A histidine juts from a loop at the edge of this site, beside a hydrophobic stretch of strands and helix bordered by acidic residues. The target is an IclR-ED domain-containing protein from Candidatus Aerophobetes bacterium Ae_b3b, and the binder is an antibody Fv. All structures here are computer-generated, and their effects on binding are predicted, not measured.

Target: MQKLMEKSKETVELAILDDKEIVYIDKHESYESIRLVAHIGSRYSTLHPTAVGKVFLAYMSEEDFEYIIRERGLKQFTQNTITDAEKLKEELKEIRANGYAFDDQEVRLGVRRIAAPIFDHSKKIAGVIGIAGPTFRMRRGRKEELGRIVKQAAGEISNELGWDRSKNKT

Starting Fv: VH: EVQLQQSGPELVKPGASVKISCKTSGYLITGLAFYWVKQSLGKSLEWIGGNNQLTGKITYKQFFKGKATLTVDKSSSTAYMELRSLTSEDSAVYYCARPNIFYPHALQFWGQGTSVTVSS VL: DIVMTQSQKFMSTSVGDRVSVTCKSSQNVRYKLAWYQQKPGQSPKALIYSASDRFSGVPDHFTGSGSGTDFTLTISNVQSADLAEYFCQQGLSTPYTFGGGTKLEIK

Here is the predicted structure of the unmutated complex.
């Protein structure tokens, strides 16, 4: 996590999904004076607008996905929030293809997030690692650069959990 | 690979105290949760206490409040359990255990155990 | 405290058989249940988390099932190396609690 914070200059967060809620279990805060802050142990039931939540949605079962959409809806937080289920499914396909999620001010204006999945030995999602920061540092043109950096960090953690990318690609 | 190394066997007199150590090597992520488990000869596993990784609180099973004291030295990744006022009922094998940070509700990693024998 | 009950203290079986170890909780623990194997003279080894998920390196003839209050560890095609005691544990709330254990004996 320290290495990712140093490369990105943004707050790094680690999360799991517990009872279909996001739980942040570790963080490494940016040393910048304007930064995002998360509390370890905080629980969030809203998944669709955040990069972390979208990664979890992209890798959960269709049954669980439909349950969450039916029971929680797609509440709007900003004009950028994805509130249409078919548009969300399209974005989740892109997330699975690219290996990272991007949240362009979908939960809060002025905040961007990038997150990538961590896989365990059974090829199941174990958690999500991501970065969060203000739009003036996390500019839209940096999406692919930061996505690669976050995806690489997620892969390193996945390898430590026994996931082998070369053998487990399909 | 995560390994938990506990301090060696203890033979002590009634009324004495003992302090058991548990050192972690090779863990994936910082963030300390240590749990302690008692196993008397031929008996089941009994959770003594630990810290909750998500809340940071130290929790004891009621019976062990006042019997056990749990501490952690984060700089050395070493946890300690002190047992005081020992009696023959405290004779057991004591384990330290830690969850994987991604699976916090189960104890993936276990120490080799520390035998404590209280004899007159 | 949540009480975990393993009603069978001992089970005898033969190599190649299928055996089921049961565990009941006094309260709904959802899927927050783990299974452990303890061989004679050894520390416990984690087998199953979240009721049905195997830890890395655990043979696939161990299968966890159930949710809520009723849980089962199934050992298919039992091996002589499976001679051990098996414990369930709830991880819903502290104090975490263990079942009384089930000793598997191989004929």
């Amino acid at each position: 996590m320290q290495k990712l914070m140093e490369k990105s200059k943004e707050t790094v967060e680690l999360a799991i999904l517990d009872d279909k809620e996001i739980v942040y279990i570790d963080k490494h805060e940016s040393y910048e004076s304007i930064r995002l802050v998360a509390h370890i142990g905080s629980r969030y039931s809203t998944l669709h607008p955040t990069a972390v939540g979208k990664v979890f949605l992209a890798y959960m079962s269709e049954e669980d996905f439909e349950y969450i959409i039916r029971e929680r809806g797609l509440k709007q937080f900003t004009q950028n929030t994805i509130t249409d289920a078919e548009k969300l499914k399209e974005e989740l396909k892109e997330i699975r293809a690219n290996g990272y999620a991007f949240d362009d001010q979908e939960v809060r204006l002025g905040v961007r997030r990038i997150a990538a999945p961590i896989f365990d030995h059974s090829k199941k999602i174990a958690g999500v690692i991501g970065i969060a920061g203000p739009t003036f540092r996390m500019r839209r043109g940096r999406k692919e650069e930061l996505g690669r950096i976050v995806k690489q960090a997620a892969g390193e953690i996945s390898n430590e959990l026994g996931w082998d990318r070369s053998k487990n690609k399909t | 690979e995560v390994q938990l190394q506990q301090s060696g066997p203890e033979l002590v007199k009634p009324g004495a105290s003992v302090k058991i150590s548990c050192k972690t090597s090779g863990y994936l992520i910082t963030g300390l949760a240590f749990y302690w488990v008692k196993q008397s000869l031929g008996k089941s596993l009994e959770w003594i206490g630990g810290n909750n990784q998500l809340t940071g609180k130290i929790t004891y099973k009621q019976f062990f409040k006042g019997k056990a004291t749990l501490t952690v030295d984060k700089s050395s990744s070493t946890a300690y359990m002190e047992l005081r006022s020992l009696t023959s009922e405290d004779s057991a094998v004591y384990y330290c255990a830690r969850p994987n940070i991604f699976y916090p509700h189960a104890l993936q990693f276990w120490g080799q155990g520390t035998s404590v024998t209280v004899s007159s | 405290d949540i009480v975990m009950t393993q009603s069978q203290k001992f089970m005898s079986t033969s190599v190649g058989d299928r055996v089921s170890v049961t565990c009941k909780s006094s309260q709904n623990v959802r899927y927050k249940l783990a299974w452990y194997q303890q061989k004679p003279g050894q520390s416990p080894k984690a087998l199953i988390y979240s009721a049905s998920d195997r830890f890395s390196g655990v043979p696939d003839h161990f299968t966890g099932s159930g949710s809520g209050t009723d849980f089962t560890l199934t050992i298919s095609n039992v091996q002589s190396a499976d001679l051990a005691e098996y414990f369930c544990q709830q991880g819903l709330s502290t104090p975490y609690t263990f079942g009384g254990g089930t000793k598997l004996e191989i004929k």

Numbering is sequential along each chain. Antibody residues are marked VH or VL, and unmarked residues are the target's. Each round mutates the parent, the best design so far.

## Round 1

What does VH K57E, a charge reversal in CDR-H2, do?

Result: Predicted affinity increases, and the mutation is kept. Neither lysine nor glutamate holds a contact with the target, so the contacts do not explain the gain.

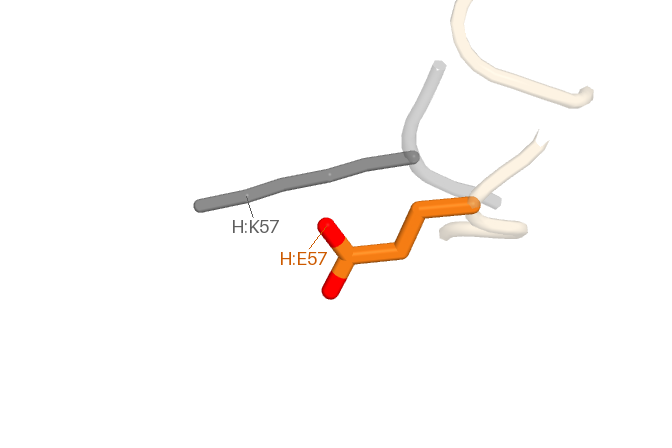
VH K57E, with no target residue close enough to draw; close-ups show old side chains in gray, new ones in orange and target residues in blue. Here and below, any dashes link polar atoms that lie close in one sampled model; the text follows the consensus of the predictions, so the two can differ.

## Round 2

How does VH L54I, in CDR-H2, compare?

Result: Predicted affinity is essentially unchanged, and the parent stays. Leucine rests against I25, I40 and G41. Isoleucine, equally hydrophobic but branched nearer the backbone, gives up I25 at no evident cost.

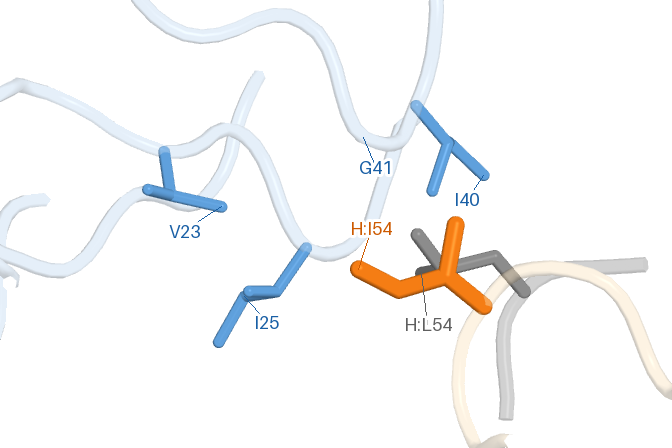
VH L54I beside V23, I25, I40 and G41.

## Round 3

What follows from VH L32K + VL D53N, in CDR-H1 and CDR-L2?

Result: Predicted affinity is higher, and both mutations carry forward. VL 53 trades its salt bridge to K124 for a hydrogen bond, while VH 32 has no lasting contact before or after. Both changes make the antibody more positive, which may suit the site's acidic border, but their effects cannot be separated.

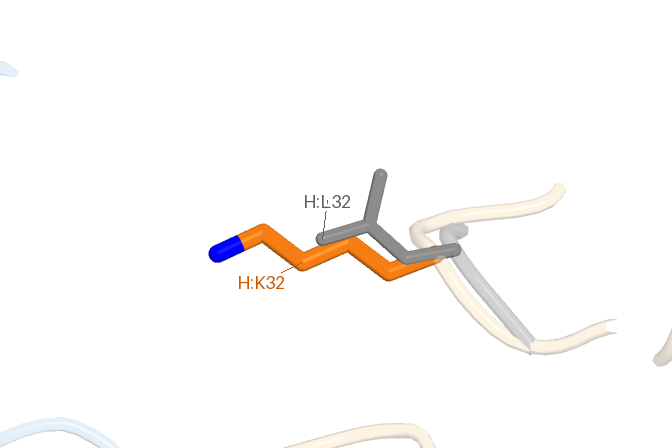
VH L32K, with no target residue close enough to draw.

## Round 4

What about VH I29L + VH P104I + VL Y96W, in CDR-H1, CDR-H3 and CDR-L3?

Result: The set is expected to help and becomes the parent. Where isoleucine only grazed L161, VH L29 lies against both E160 and L161. VH 104 keeps its contact with I16, and VL 96 still makes none.

Nearby, VH F102 gains I16 and VH H105 gains D18, while VH I101 loses I25. A closer fit along the helix and strands could explain the gain, though no single mutation can be credited.

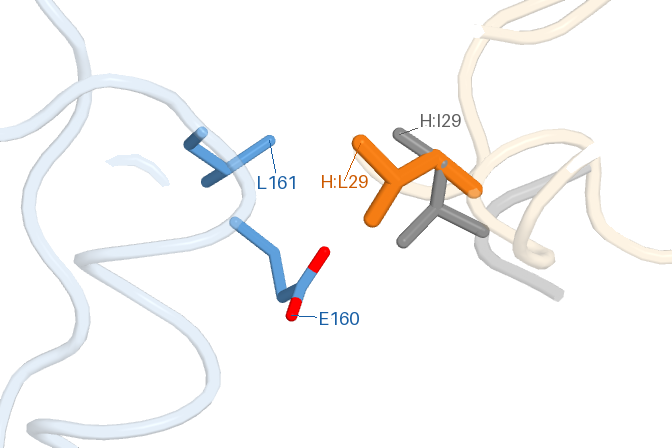
VH I29L beside E160 and L161.

## Round 5

How does VL K32P + VL Y49F, in CDR-L1 and the framework, fare?

Result: Predicted affinity holds about level, so the parent remains. Proline drops the salt bridges to D18 and D19, and phenylalanine lacks the hydroxyl that bonded to D120. VL S56 also loses its backbone hydrogen bond with H121. However, VL Y31 now hydrogen-bonds to D18 and the D19 backbone, which may compensate.

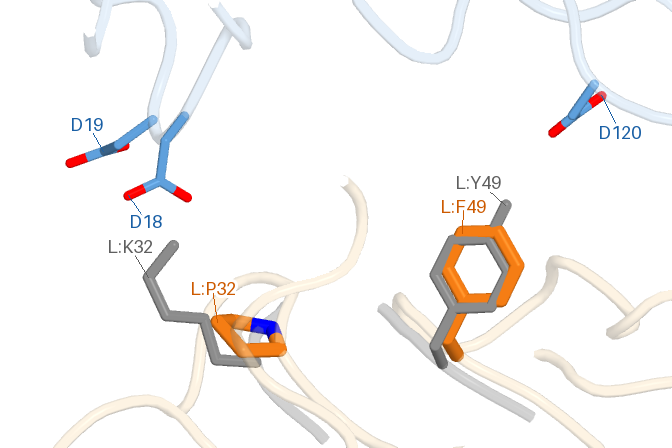
VL K32P + VL Y49F near D18, D19 and D120.

## Round 6

What happens with VH L54I + VH Y103W, in CDR-H2 and CDR-H3?

Result: Predicted affinity decreases. VH Y103 hydrogen-bonds to D120 and leans on A126, whereas the bulkier tryptophan merely lies against D120. VH H105 loses D18, and VH I54 again misses I25. Since VH L54I was neutral in an earlier parent, the tryptophan is the likelier cause.

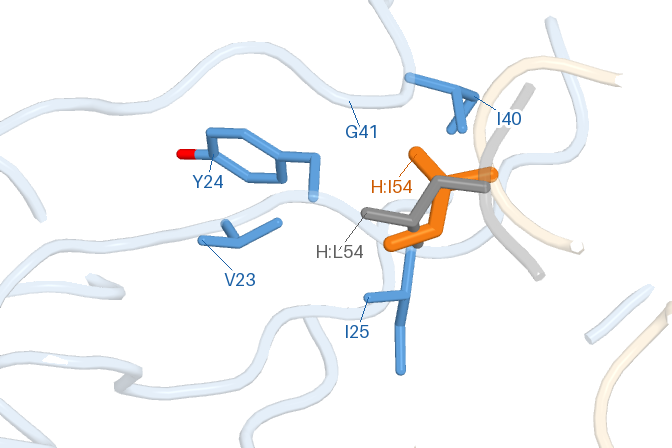
VH L54I beside V23, Y24, I25, I40 and G41.

## Round 7

What comes of VH F102Q + VL Y49Q + VL R54Q, in CDR-H3, the framework and CDR-L2?

Result: Predicted affinity is far lower, and the antibody cannot be placed reliably. In the parent, VH F102 fills a pocket lined by L14, I16, I25, I118, A126, G127, I157 and L161. Polar glutamine probably suits that lining poorly. The VL mutations may contribute too, since they replace residues bonded to D120 and H121.

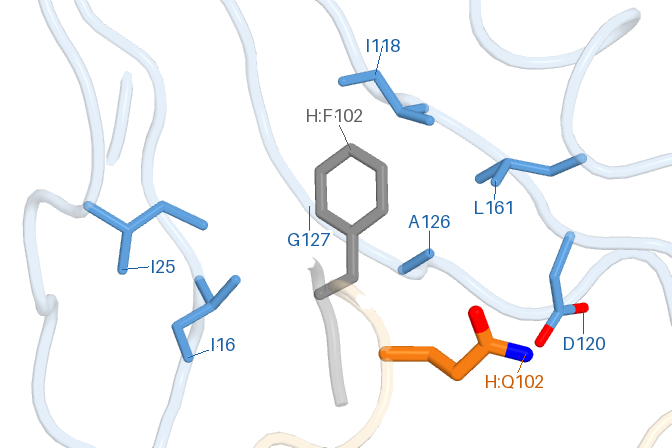
VH F102Q amid I16, I25, I118, D120, A126, G127 and L161.

## Round 8

What is the effect of VH A106G, in CDR-H3?

Result: This mutation is expected to hurt. Neither residue engages the target, yet VH Y103 loses its hydrogen bond to D120, while VH L54 picks up V23. Glycine allows more backbone freedom and may loosen the loop that positions the tyrosine.

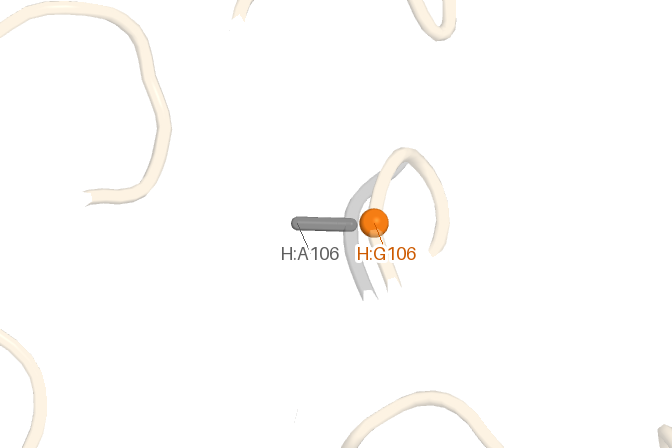
VH A106G, with no target residue close enough to draw.

## Round 9

Where does VH Y27F + VH L29T + VH Y103S, in CDR-H1 and CDR-H3, lead?

Result: Predicted affinity decreases sharply. Serine at VH 103 reaches neither D120 nor A126, and VH L54 loses G41. Threonine at VH 29 still meets E160 and L161, though it offers less hydrophobic surface, and VH 27 stays out of contact. Losing the tyrosine at VH 103 is a plausible cause, but it is not isolated.

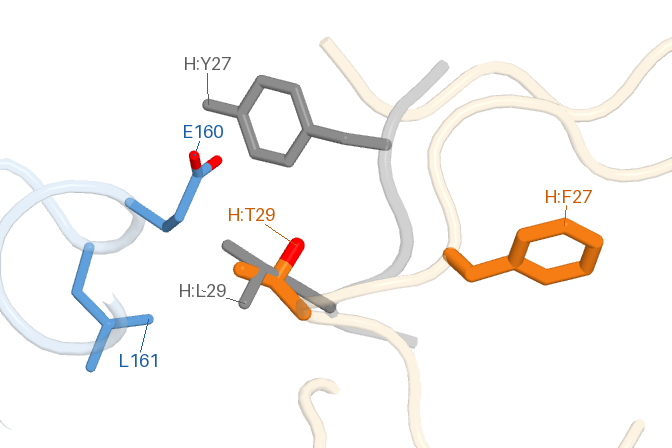
VH L29T + VH Y27F near E160 and L161.

## Round 10

What does VL F55Y do in CDR-L2?

Result: Predicted affinity hardly moves, and the mutation is not kept. Either ring only brushes H121, and the added hydroxyl finds no partner on the target.

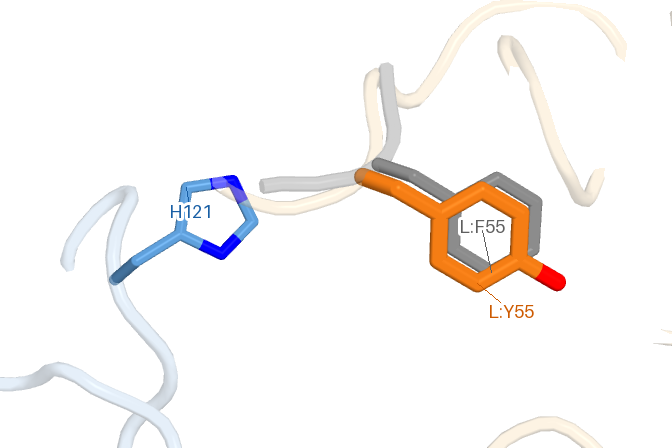
VL F55Y beside H121.

## Round 11

How does VH L54N + VL R30F + VL S56Y, in CDR-H2, CDR-L1 and CDR-L2, compare?

Result: Predicted affinity is lower. Polar asparagine keeps G41 but abandons the hydrophobic I25 and I40, and phenylalanine forfeits arginine's salt bridge to D19. VL Y56 retains the backbone hydrogen bond with H121 and adds contact with G162. VH I101 regains I25, while VH H105 loses D18. The lost hydrophobic contact and charge pairing seem to outweigh the additions.

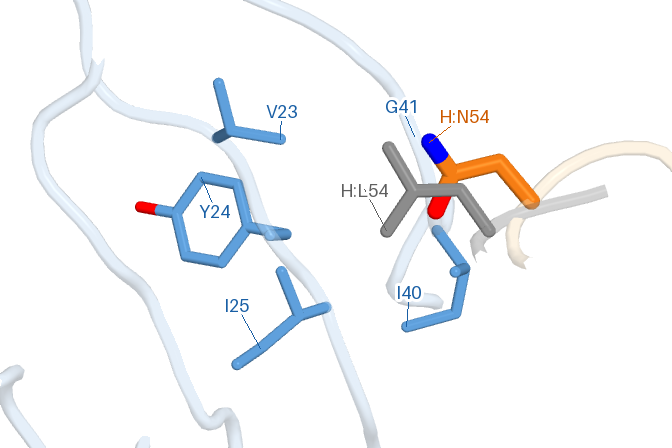
VH L54N beside V23, Y24, I25, I40 and G41.

## Round 12

What about VH L29I + VH Y103E + VL Y49R, in CDR-H1, CDR-H3 and the framework?

Result: Together they are expected to hurt. Isoleucine at VH 29 keeps L161 but loses E160. Glutamate at VH 103 leaves both A126 and D120, whose like charge may repel it. VL R49 turns a hydrogen bond with D120 into a salt bridge, evidently without making up the difference.

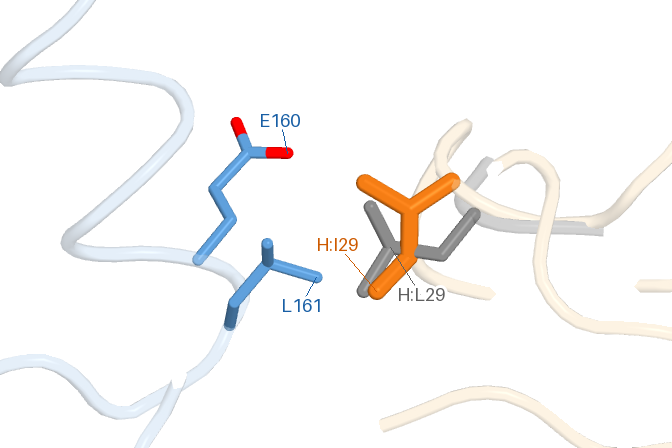
VH L29I beside E160 and L161.

## Round 13

What follows from VH K32Y, in CDR-H1?

Result: Predicted affinity decreases. Lysine only skims D26, whereas tyrosine lies against it and forms a hydrogen bond. But VH L54 loses I25 and G41, and a positive charge disappears from beside an aspartate. Either cost could outweigh the new bond.

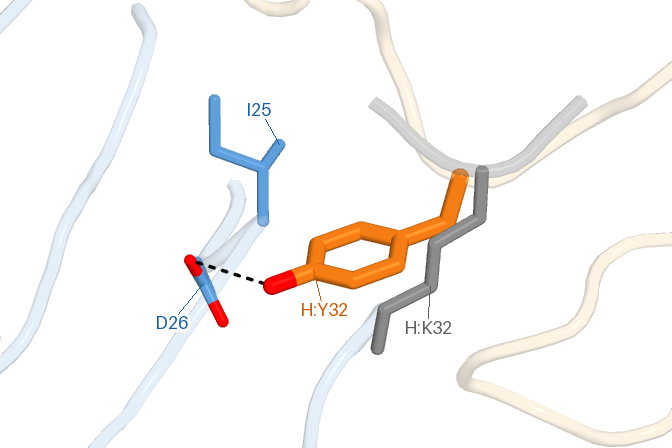
VH K32Y near I25 and D26.

## Round 14

How does VH L54V + VH F102M, in CDR-H2 and CDR-H3, fare?

Result: The pair has lower predicted affinity. Methionine keeps L14, I118, A126 and L161 but loses I16, I25, G127 and I157. The shorter valine retains G41 and exchanges I25 and I40 for V23. Both replacements are hydrophobic, which suggests that size and shape also matter.

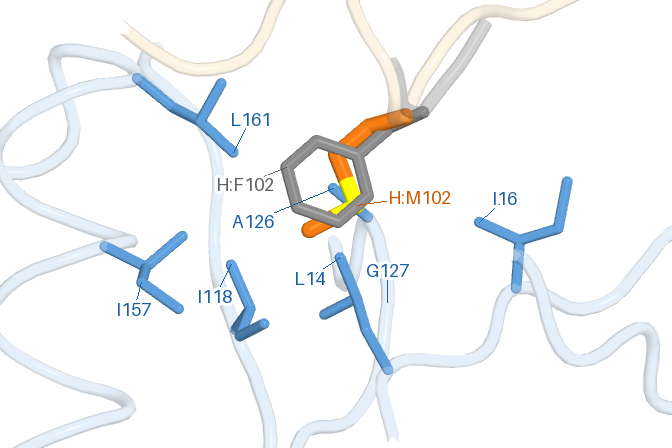
VH F102M amid L14, I16, I118, A126, G127, I157 and L161.

## Round 15

What is the effect of VL L92Y, in CDR-L3?

Result: It is expected to make little difference, and the parent stays. Neither side chain settles against the target. VH I101 recovers its contact with I25, to no clear benefit.

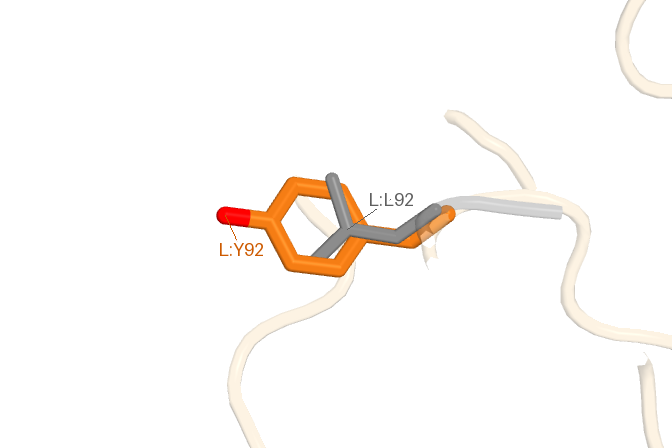
VL L92Y, with no target residue close enough to draw.

## Round 16

What happens with VH L28P, in CDR-H1?

Result: Predicted affinity is much the same, and the parent is retained. VH L28 met E160 in the starting design but no longer does in this parent, so proline has no contact to lose and adds none.

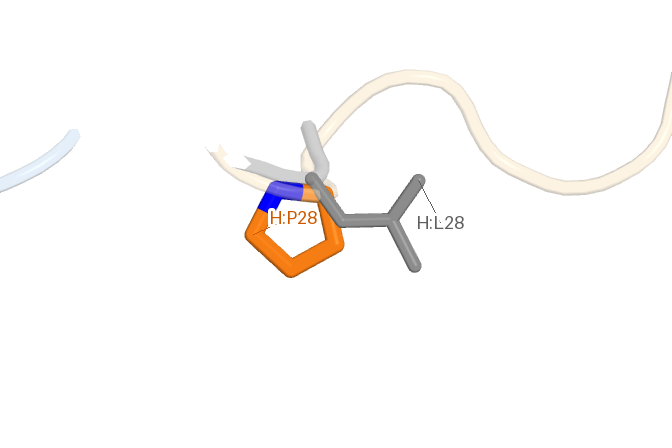
VH L28P, with no target residue close enough to draw.

## Round 17

What comes of VH F102E + VL R30Y + VL S56L, in CDR-H3, CDR-L1 and CDR-L2?

Result: Predicted affinity is much lower, and no dependable arrangement of the complex emerges. Burying glutamate in the hydrophobic pocket would be costly and is the likeliest explanation. The set also removes the arginine paired with D19 and replaces the serine against H121, so the cause is not isolated.

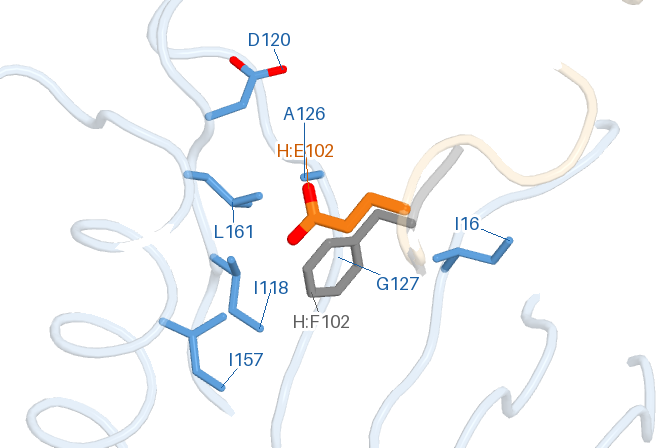
VH F102E laid onto the parent's pose, amid I16, I118, D120, A126, G127, I157 and L161.

## What the target wants

The best design is the parent made in round 4, carrying VH I29L + VH L32K + VH K57E + VH P104I + VL D53N + VL Y96W. Its predicted affinity is far higher than that of the starting design, and its interface is modelled with confidence.

Final Fv: VH: EVQLQQSGPELVKPGASVKISCKTSGYLLTGKAFYWVKQSLGKSLEWIGGNNQLTGEITYKQFFKGKATLTVDKSSSTAYMELRSLTSEDSAVYYCARPNIFYIHALQFWGQGTSVTVSS VL: DIVMTQSQKFMSTSVGDRVSVTCKSSQNVRYKLAWYQQKPGQSPKALIYSASNRFSGVPDHFTGSGSGTDFTLTISNVQSADLAEYFCQQGLSTPWTFGGGTKLEIK

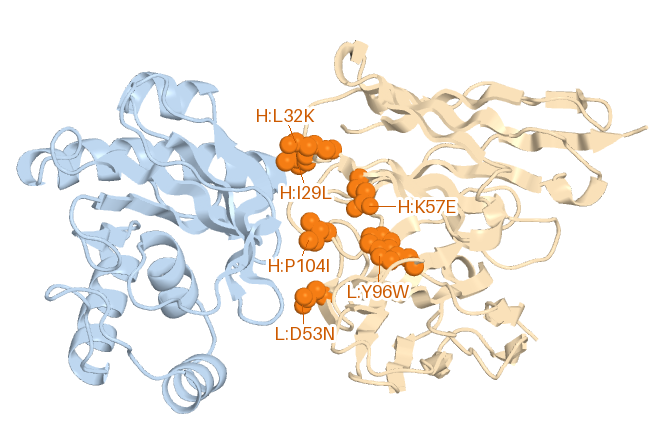
The whole final complex, with the target in pale blue, the antibody in pale orange and side chains that differ from the start as orange spheres.

The predictions favor an interface centred on CDR-H3, with phenylalanine at VH 102 filling the hydrophobic pocket and tyrosine at VH 103 spanning A126 and D120. Every replacement of either comes with lower predicted affinity, though always alongside other mutations. Hydrophobic support comes from VH L29 against E160 and L161, VH I104 against I16, and leucine or isoleucine at VH 54 against I40 and G41.

Around the rim, the predictions favor positive and hydrogen-bonding side chains. VL R30, VL K32 and VH H105 serve the D18 and D19 patch, VL Y49 meets D120, and VL N53 meets K124. VL R54 and VL S56 hold H121 through backbone hydrogen bonds. Some of these contacts appear replaceable, as the paired changes at VL 32 and VL 49 show. Glutamate at VH 57 is also favored, despite making no contact.

The predictions argue against polar or charged residues in the pocket, glycine at VH 106, and tyrosine in place of lysine at VH 32, where a new hydrogen bond comes at the expense of neighboring contacts.